Mutating a minibinder against a Haloarculaceae DUF7344 protein

The surface covered by the binder was mostly helical, with strand and loop residues completing it, and it mixed acidic side chains with leucines and aromatic rings. It belonged to a DUF7344 domain-containing protein from Haloarculaceae.

Target sequence: MVELDRVYRALAAEERRLALACLDHHRQLTLPDLAELVVERQYDTGVAALSGEQLRDTYFRLYHTHIPLLEECGLVQYSQEDDLVAATDRLQTALDSVEENVERLRAFPTDSIGE

Starting minibinder, 94 residues: SEEEREEVVKDIMEILLGYILRNRKNEAALRRLRSIIENAPSKKEAVRQMLEAIGSDDSELIAALDRIDVTPIFSAAKHLVARRLREAEEARRQ

In silico complex, binder last:
């Protein structure tokens, strides 16, 4: 399915997976807030200090690469004027479809075939 | 060139975001930045005043503000300062 293939492409990077999880939960975030949450979740920010360089780099990867790809897939909408990213209704449906496919693959009996 | 202007934007953004992160529990510092953001007559003037307030007002950097679009810098600072102050207020209620 072409649409599902695009979703799997979107999930092929850790930062995109983290961004989607944040947006699925919060529904909409400004790009700077999304970047901070992605960095925080990536590094488990208990006592670790985040740097301005880490946050800047994550912001620009989201801006130049990740958000355009996610918007192309229909998973998010980005308003450059407001610097705002919003989850679409399709995001939850897409994540549910991925989970269902993973579950089907796990149910496939590999041990029962002549091994 | 476009690449040179983008590099300046990235440098200024790193400076301001770094300050906000290092001072995330320093409400007085964050309120000073919020006041600049709310009261400056333009986005460029807000960025200039924020750089001055944090001691990063190198003359070459300040002159570069006239050549760049500061909108992403202003937006990032505004939203992160507001979030940090909101989180600090929530923590005090516990």
């Amino acid at each position: 399915m072409v649409e599902l293939d695009r979703v799997y492409r979107a999930l092929a990077a850790e930062e995109r997976r983290l961004a989607l999880a944040c947006l699925d939960h919060h529904r909409q975030l400004t790009l700077p807030d999304l970047a901070e949450l992605v960095v925080e979740r990536q590094y488990d920010t208990g006592v670790a200090a985040l740097s301005g360089e880490q946050l800047r780099d994550t912001y620009f990867r989201l801006y130049h690469t990740h958000i355009p790809l996610l918007e192309e897939c229909g998973l998010v909408q980005y308003s450059q004027e407001d610097d705002l990213v919003a989850a679409t209704d399709r995001l939850q449906t897409a994540l549910d479809s991925v989970e269902e496919n993973v579950e089907r693959l796990r149910a496939f009996p590999t041990d029962s075939i002549g091994e | 060139s476009e690449e040179e202007r983008e590099e300046v934007v990235k440098d200024i953004m790193e400076i301001l975001l770094g300050y906000i992160l290092r001072n995330r529990k320093n409400e007085a510092a964050l309120r000073r930045l919020r006041s600049i953001i709310e009261n400056a007559p333009s986005k460029k003037e807000a960025v200039r005043q924020m750089l001055e307030a944090i001691g990063s007002d190198d003359s070459e950097l300040i002159a570069a503000l006239d050549r760049i679009d500061v909108t992403p810098i202003f937006s990032a600072a505004k939203h992160l300062v507001a979030r940090r102050l909101r989180e600090a207020e929530e923590a005090r209620r516990q």

All structures and effects came from comparing computed predictions, and none was measured. Each binder mutant was built from and compared with the best design so far, called the reference. The first reference was the starting design, which could not be placed reliably on the target.

The M13→I mutant was predicted to be the weaker binder. It put a shorter, branched side chain in the binder's first helix, but neither design had a dependable pose, so contacts could not explain the result. M13 was retained.

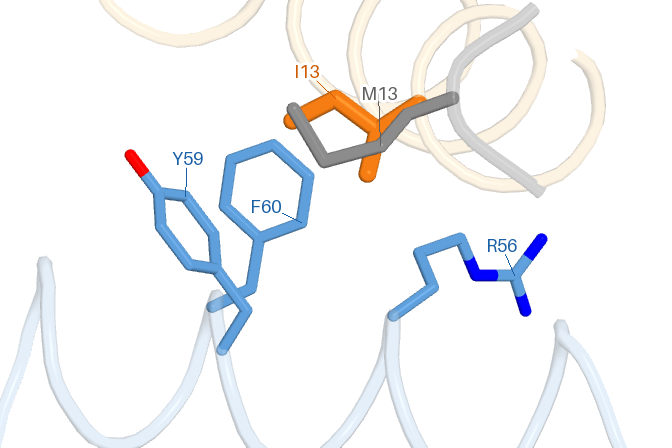
M13→I with target R56, Y59 and F60, showing the old side chain in gray, the new one in orange and target residues in blue. Dashes in these pictures mark polar contacts in a single prediction; the text goes by what most predictions agree on, which may be fewer bonds.

For E14→G, the predicted call was better. The binder now took up a defined position, with G14 in its first helix just grazing target G52, E53 and R56. A glutamate there may have crowded the target helix or been repelled by its E53. This mutant became the reference.

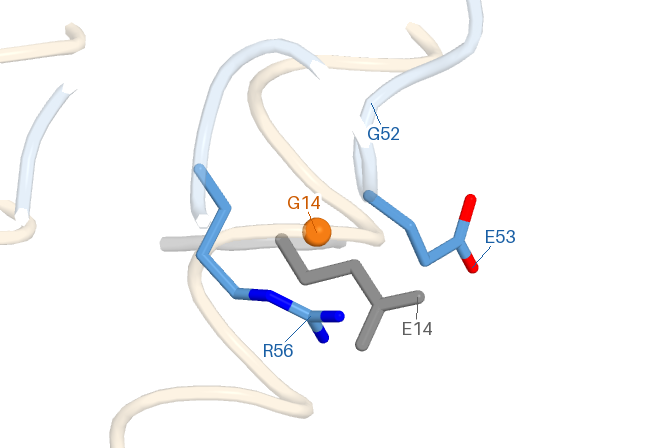
E14→G beside target G52, E53 and R56.

The model suggested that R83→N hindered recognition of the target. In the binder's fifth helix, R83 had rested against target D33 and formed salt bridges with D33 and E36. The mutant had no reliable pose, perhaps because a short, neutral asparagine could not engage this acidic patch. R83 stayed.

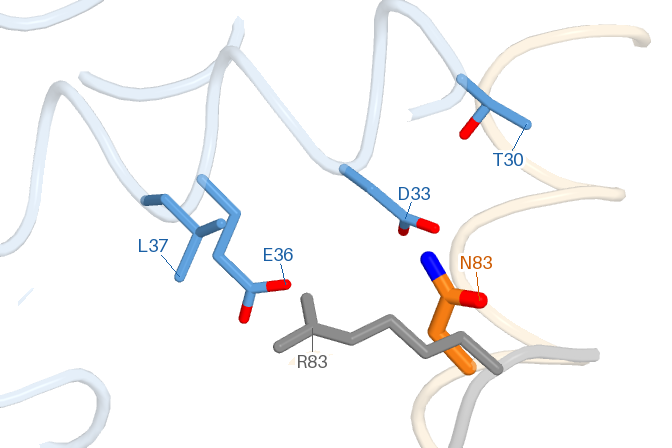
R83→N laid onto the reference pose, with target T30, D33, E36 and L37.

What R83→Y did was sharply reduce predicted binding. Tyrosine offered bulk but no positive charge for target D33 and E36, and the binder's placement again became uncertain. Size alone apparently could not replace arginine, and the mutation was dropped.

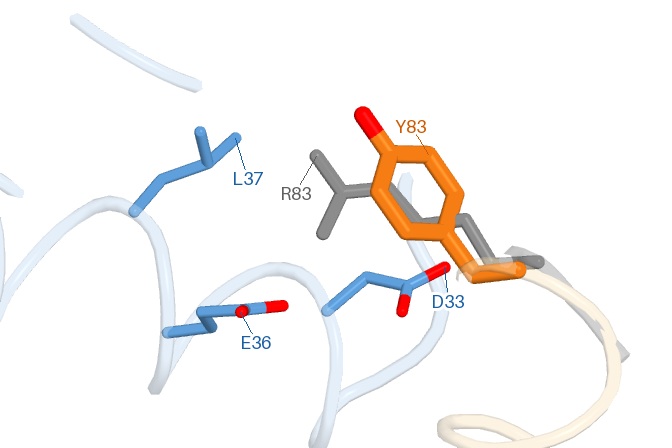
R83→Y laid onto the reference pose, with target D33, E36 and L37.

The M13→H mutant was modelled as a much weaker binder. M13 had lain against target R56, Y59 and F60, whereas histidine gave no trustworthy pose. A flexible, nonpolar chain probably fitted among these residues better than a rigid, polar ring. The reference stood.

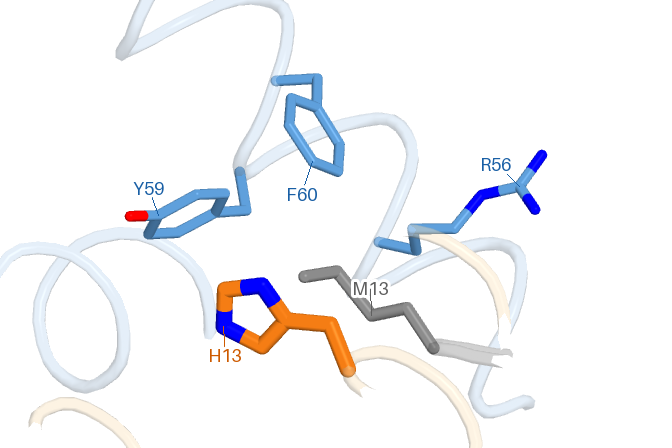
M13→H among target R56, Y59 and F60.

For K10→R/D58→A, the computed verdict was better. In the first helix, R10 kept the lysine's backbone hydrogen bond to target R56 and its contact with F60. It added a salt bridge to target D57, although it also lay near the like charge of R56. Binder position 58, in a loop, made no consistent target contact before or after. The salt bridge was a plausible cause, but neither mutation was tested alone. Both were carried forward.

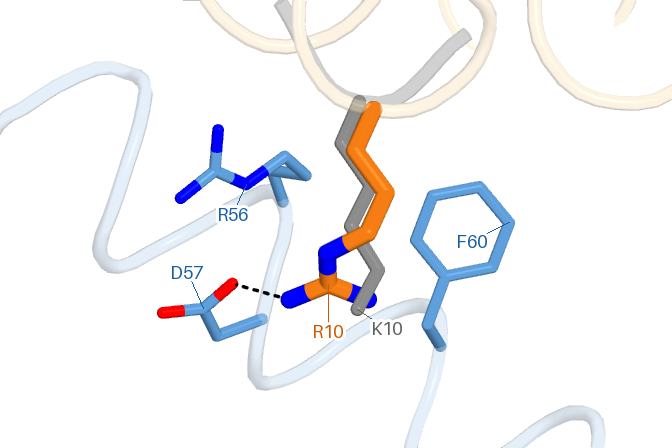
K10→R with target R56, D57 and F60.

The model indicated that L21→A severely impaired recognition. L21, in the first helix, had nestled against target L50, S51 and L55, while alanine only brushed target V47. Binder R10 also lost its hydrogen bond and salt bridge, suggesting that the leucine's hydrophobic contact helped seat the whole helix. L21 was kept.

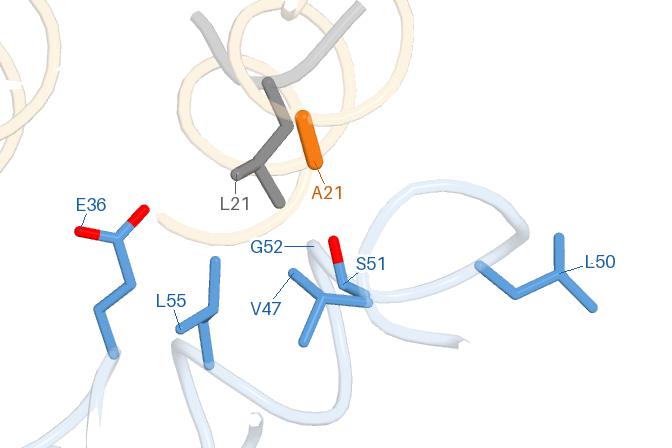
L21→A with target E36, V47, L50, S51, G52 and L55.

The effect of P72→H was a large boost in predicted binding. Proline, in the fifth helix, had touched only target F60. Histidine lay against target Y59, F60 and Y63 and hydrogen-bonded to Y59, so a ring with polar atoms seemed well suited to this aromatic cluster. Elsewhere, binder L80 gained contact with target E36, and binder R10 left target F60. This became the reference.

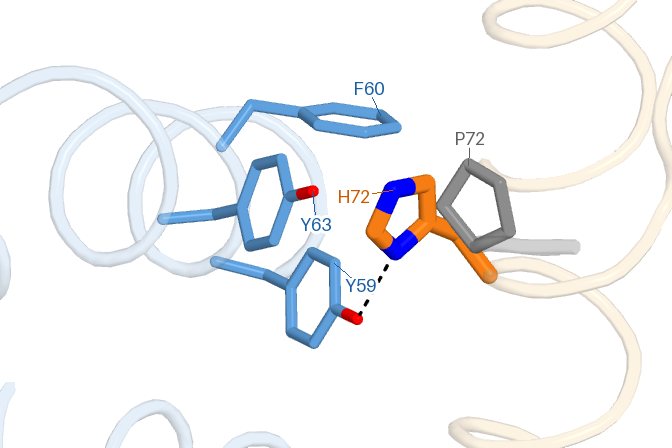
P72→H beside target Y59, F60 and Y63.

The L17→D mutant was predicted to bind far more weakly. L17, in the first helix, had contacted target L55 and R56, and aspartate kept only L55. Binder R10, L80 and R83 picked up contacts, but these probably could not offset the cost of holding a charge against a hydrophobic side chain. The mutation was discarded.

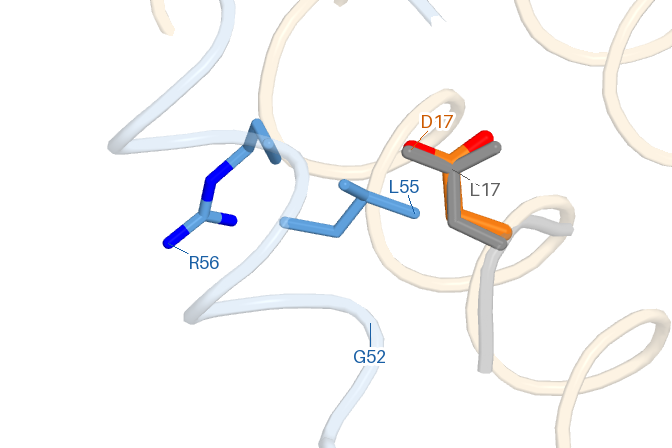
L17→D with target G52, L55 and R56.

For H72→F, the predicted call was worse. Phenylalanine still met target Y59, F60 and Y63 but could not hydrogen-bond to Y59. This suggested that histidine's polar contact added something beyond ring packing, and H72 stayed.

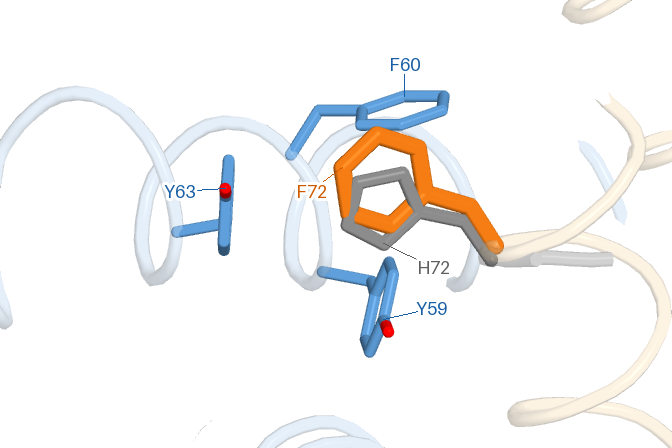
H72→F with target Y59, F60 and Y63.

According to the model, M13→S/L21→I greatly hindered recognition. Binder M13 had covered target R56, Y59 and F60, and binder L21 had covered target L50, S51 and L55, but the mutant could not be positioned with confidence. Serine removed nonpolar surface and isoleucine reshaped it, so either or both could have been responsible. Neither was kept.

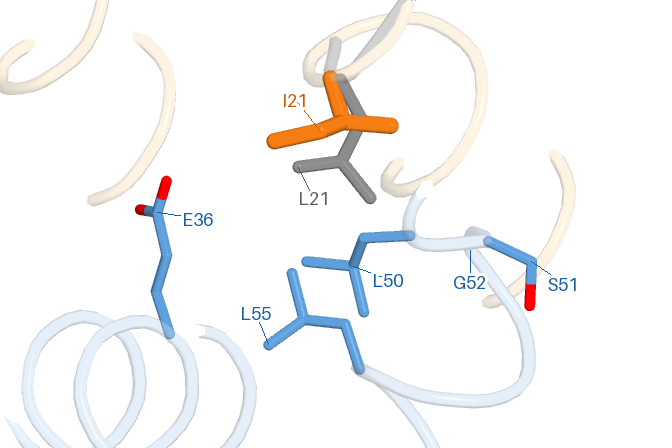
L21→I laid onto the reference pose, with target E36, L50, S51, G52 and L55.

What L21→E/R83→G did was cut predicted binding steeply. E21 still reached target L50 and L55 but brought a negative charge close to target E36. G83 gave up the arginine's contacts, which in this reference were with target D33 and L37. Binder L17 also lost target R56, while binder R10 regained target F60. Repulsion and lost packing may both have contributed, and the pair was rejected.

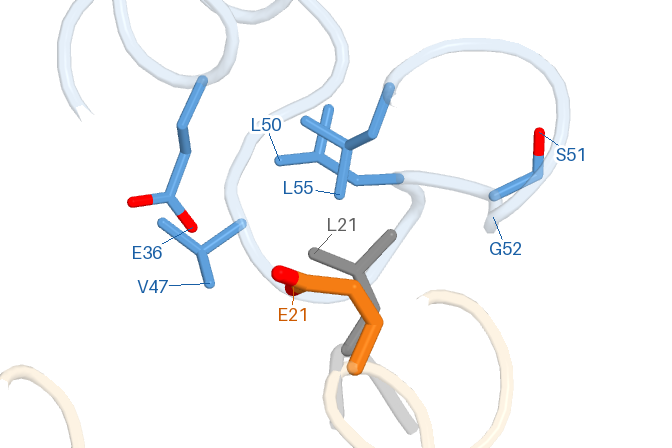
L21→E with target E36, V47, L50, S51, G52 and L55.

The A76→V/R84→E mutant, altered twice in the fifth helix, was computed to be much the weaker binder. Valine extended alanine's contact with target P32 to L55 and Y59, while E84 lost the arginine's salt bridge to target E36. Binder M13 came away from target Y59, and binder L80 from target P32 and E36. Possible crowding could not be separated from the charge reversal. The reference was unchanged.

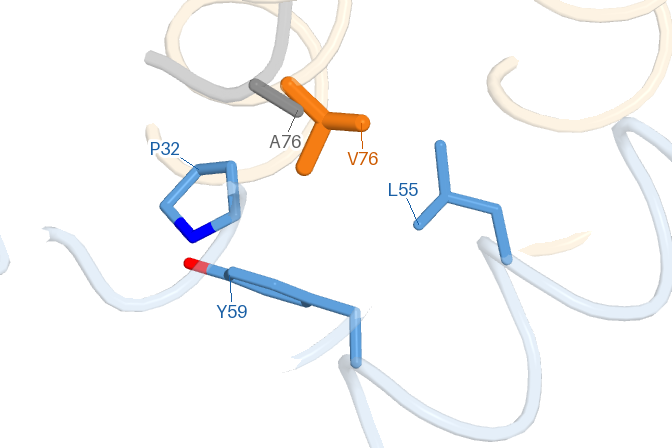
A76→V with target P32, L55 and Y59.

For A76→T, the modelled verdict was far worse. Threonine touched target Y59 instead of P32, and binder R10 lost its salt bridge to target D57. A branched side chain here may have shifted how the binder sat, with effects reaching its first helix. A76 was retained.

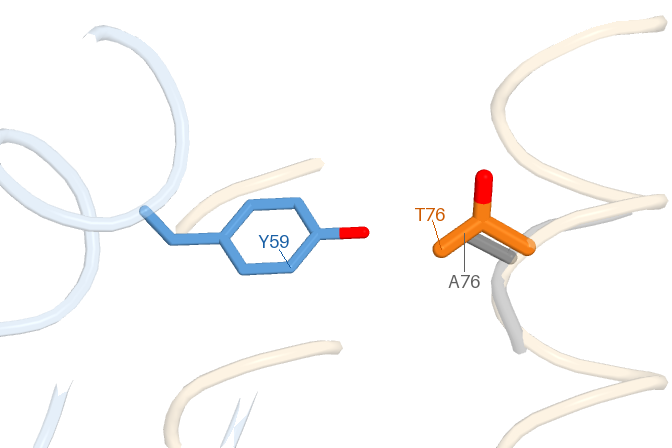
A76→T with target Y59, the earlier binder laid onto the mutant's pose.

The model suggested that H72→R/A76→I hindered recognition. R72 hydrogen-bonded to target Y59 and Y63 and formed a salt bridge with target D83, but no longer touched F60. I76 met target P32 and Y59, and binder H79 gained hydrogen bonds to target T30 and D33. In exchange, binder M13 lost target Y59, binder L21 lost target S51, and binder S75 lost its hydrogen bond to target D83. The new contacts apparently did not repay those losses, though neither mutation could be singled out. Both were dropped.

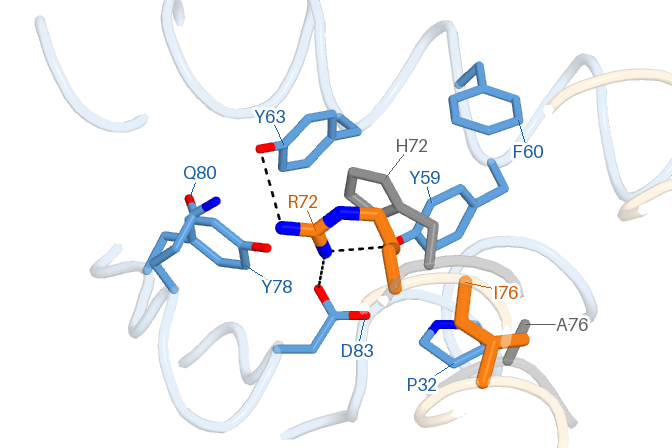
H72→R/A76→I with target P32, Y59, F60, Y63, Y78, Q80 and D83.

The effect of L80→E/R83→Q was a large fall in predicted binding. In the fifth helix, L80 had lain against target P32 and E36, and R83 against target D33 and L37. The mutant had no dependable pose. Adding a negative charge and removing a positive one probably suited this acidic patch poorly, and the pair was not adopted.

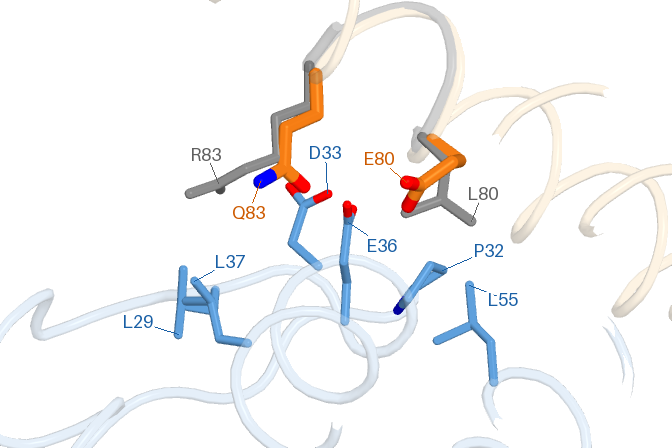
L80→E/R83→Q laid onto the reference pose, with target L29, P32, D33, E36, L37 and L55.

The best design overall carried K10→R/E14→G/D58→A/P72→H. It had a confidently modelled interface and was predicted to bind far better than the starting design.

Final sequence: SEEEREEVVRDIMGILLGYILRNRKNEAALRRLRSIIENAPSKKEAVRQMLEAIGSDASELIAALDRIDVTHIFSAAKHLVARRLREAEEARRQ

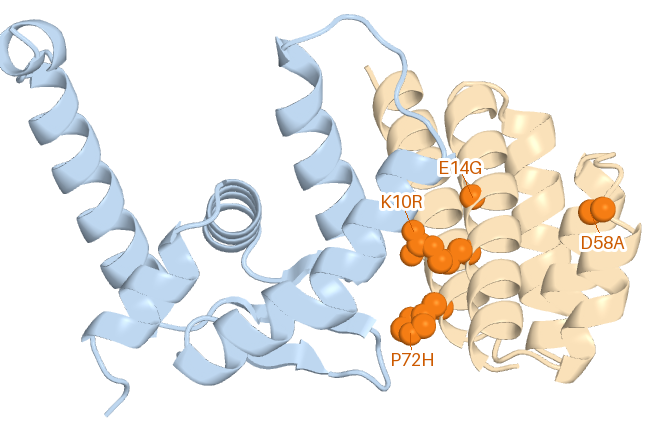
The whole final complex, with the target pale blue, the binder pale orange and side chains that differ from the start as orange spheres.

The predictions favored a binder that met this target with two helices. On the first, they favored nonpolar side chains: M13 against target R56, Y59 and F60, L17 against target L55 and R56, and L21 against target L50, S51 and L55. Glycine was preferred to glutamate at binder position 14. Binder R10 paired with target D57, although its benefit was seen only together with D58→A.

On the fifth helix, they favored a hydrogen-bonding ring, H72, at the target's aromatic cluster, a small A76 against target P32, and a long, positive R83 near target D33. Binder L80 and R84, changed only in double mutants, supplied packing and a salt bridge at target E36. Binder S75 and H79, never varied, completed the interface at target D83 and at target T30 and P32, respectively.

The predictions argued against small or polar replacements for the first helix's hydrophobic residues, acidic side chains facing target E36 or L55, and branched side chains at binder position 76. Extra contacts did not ensure a better prediction when existing ones were lost in the exchange.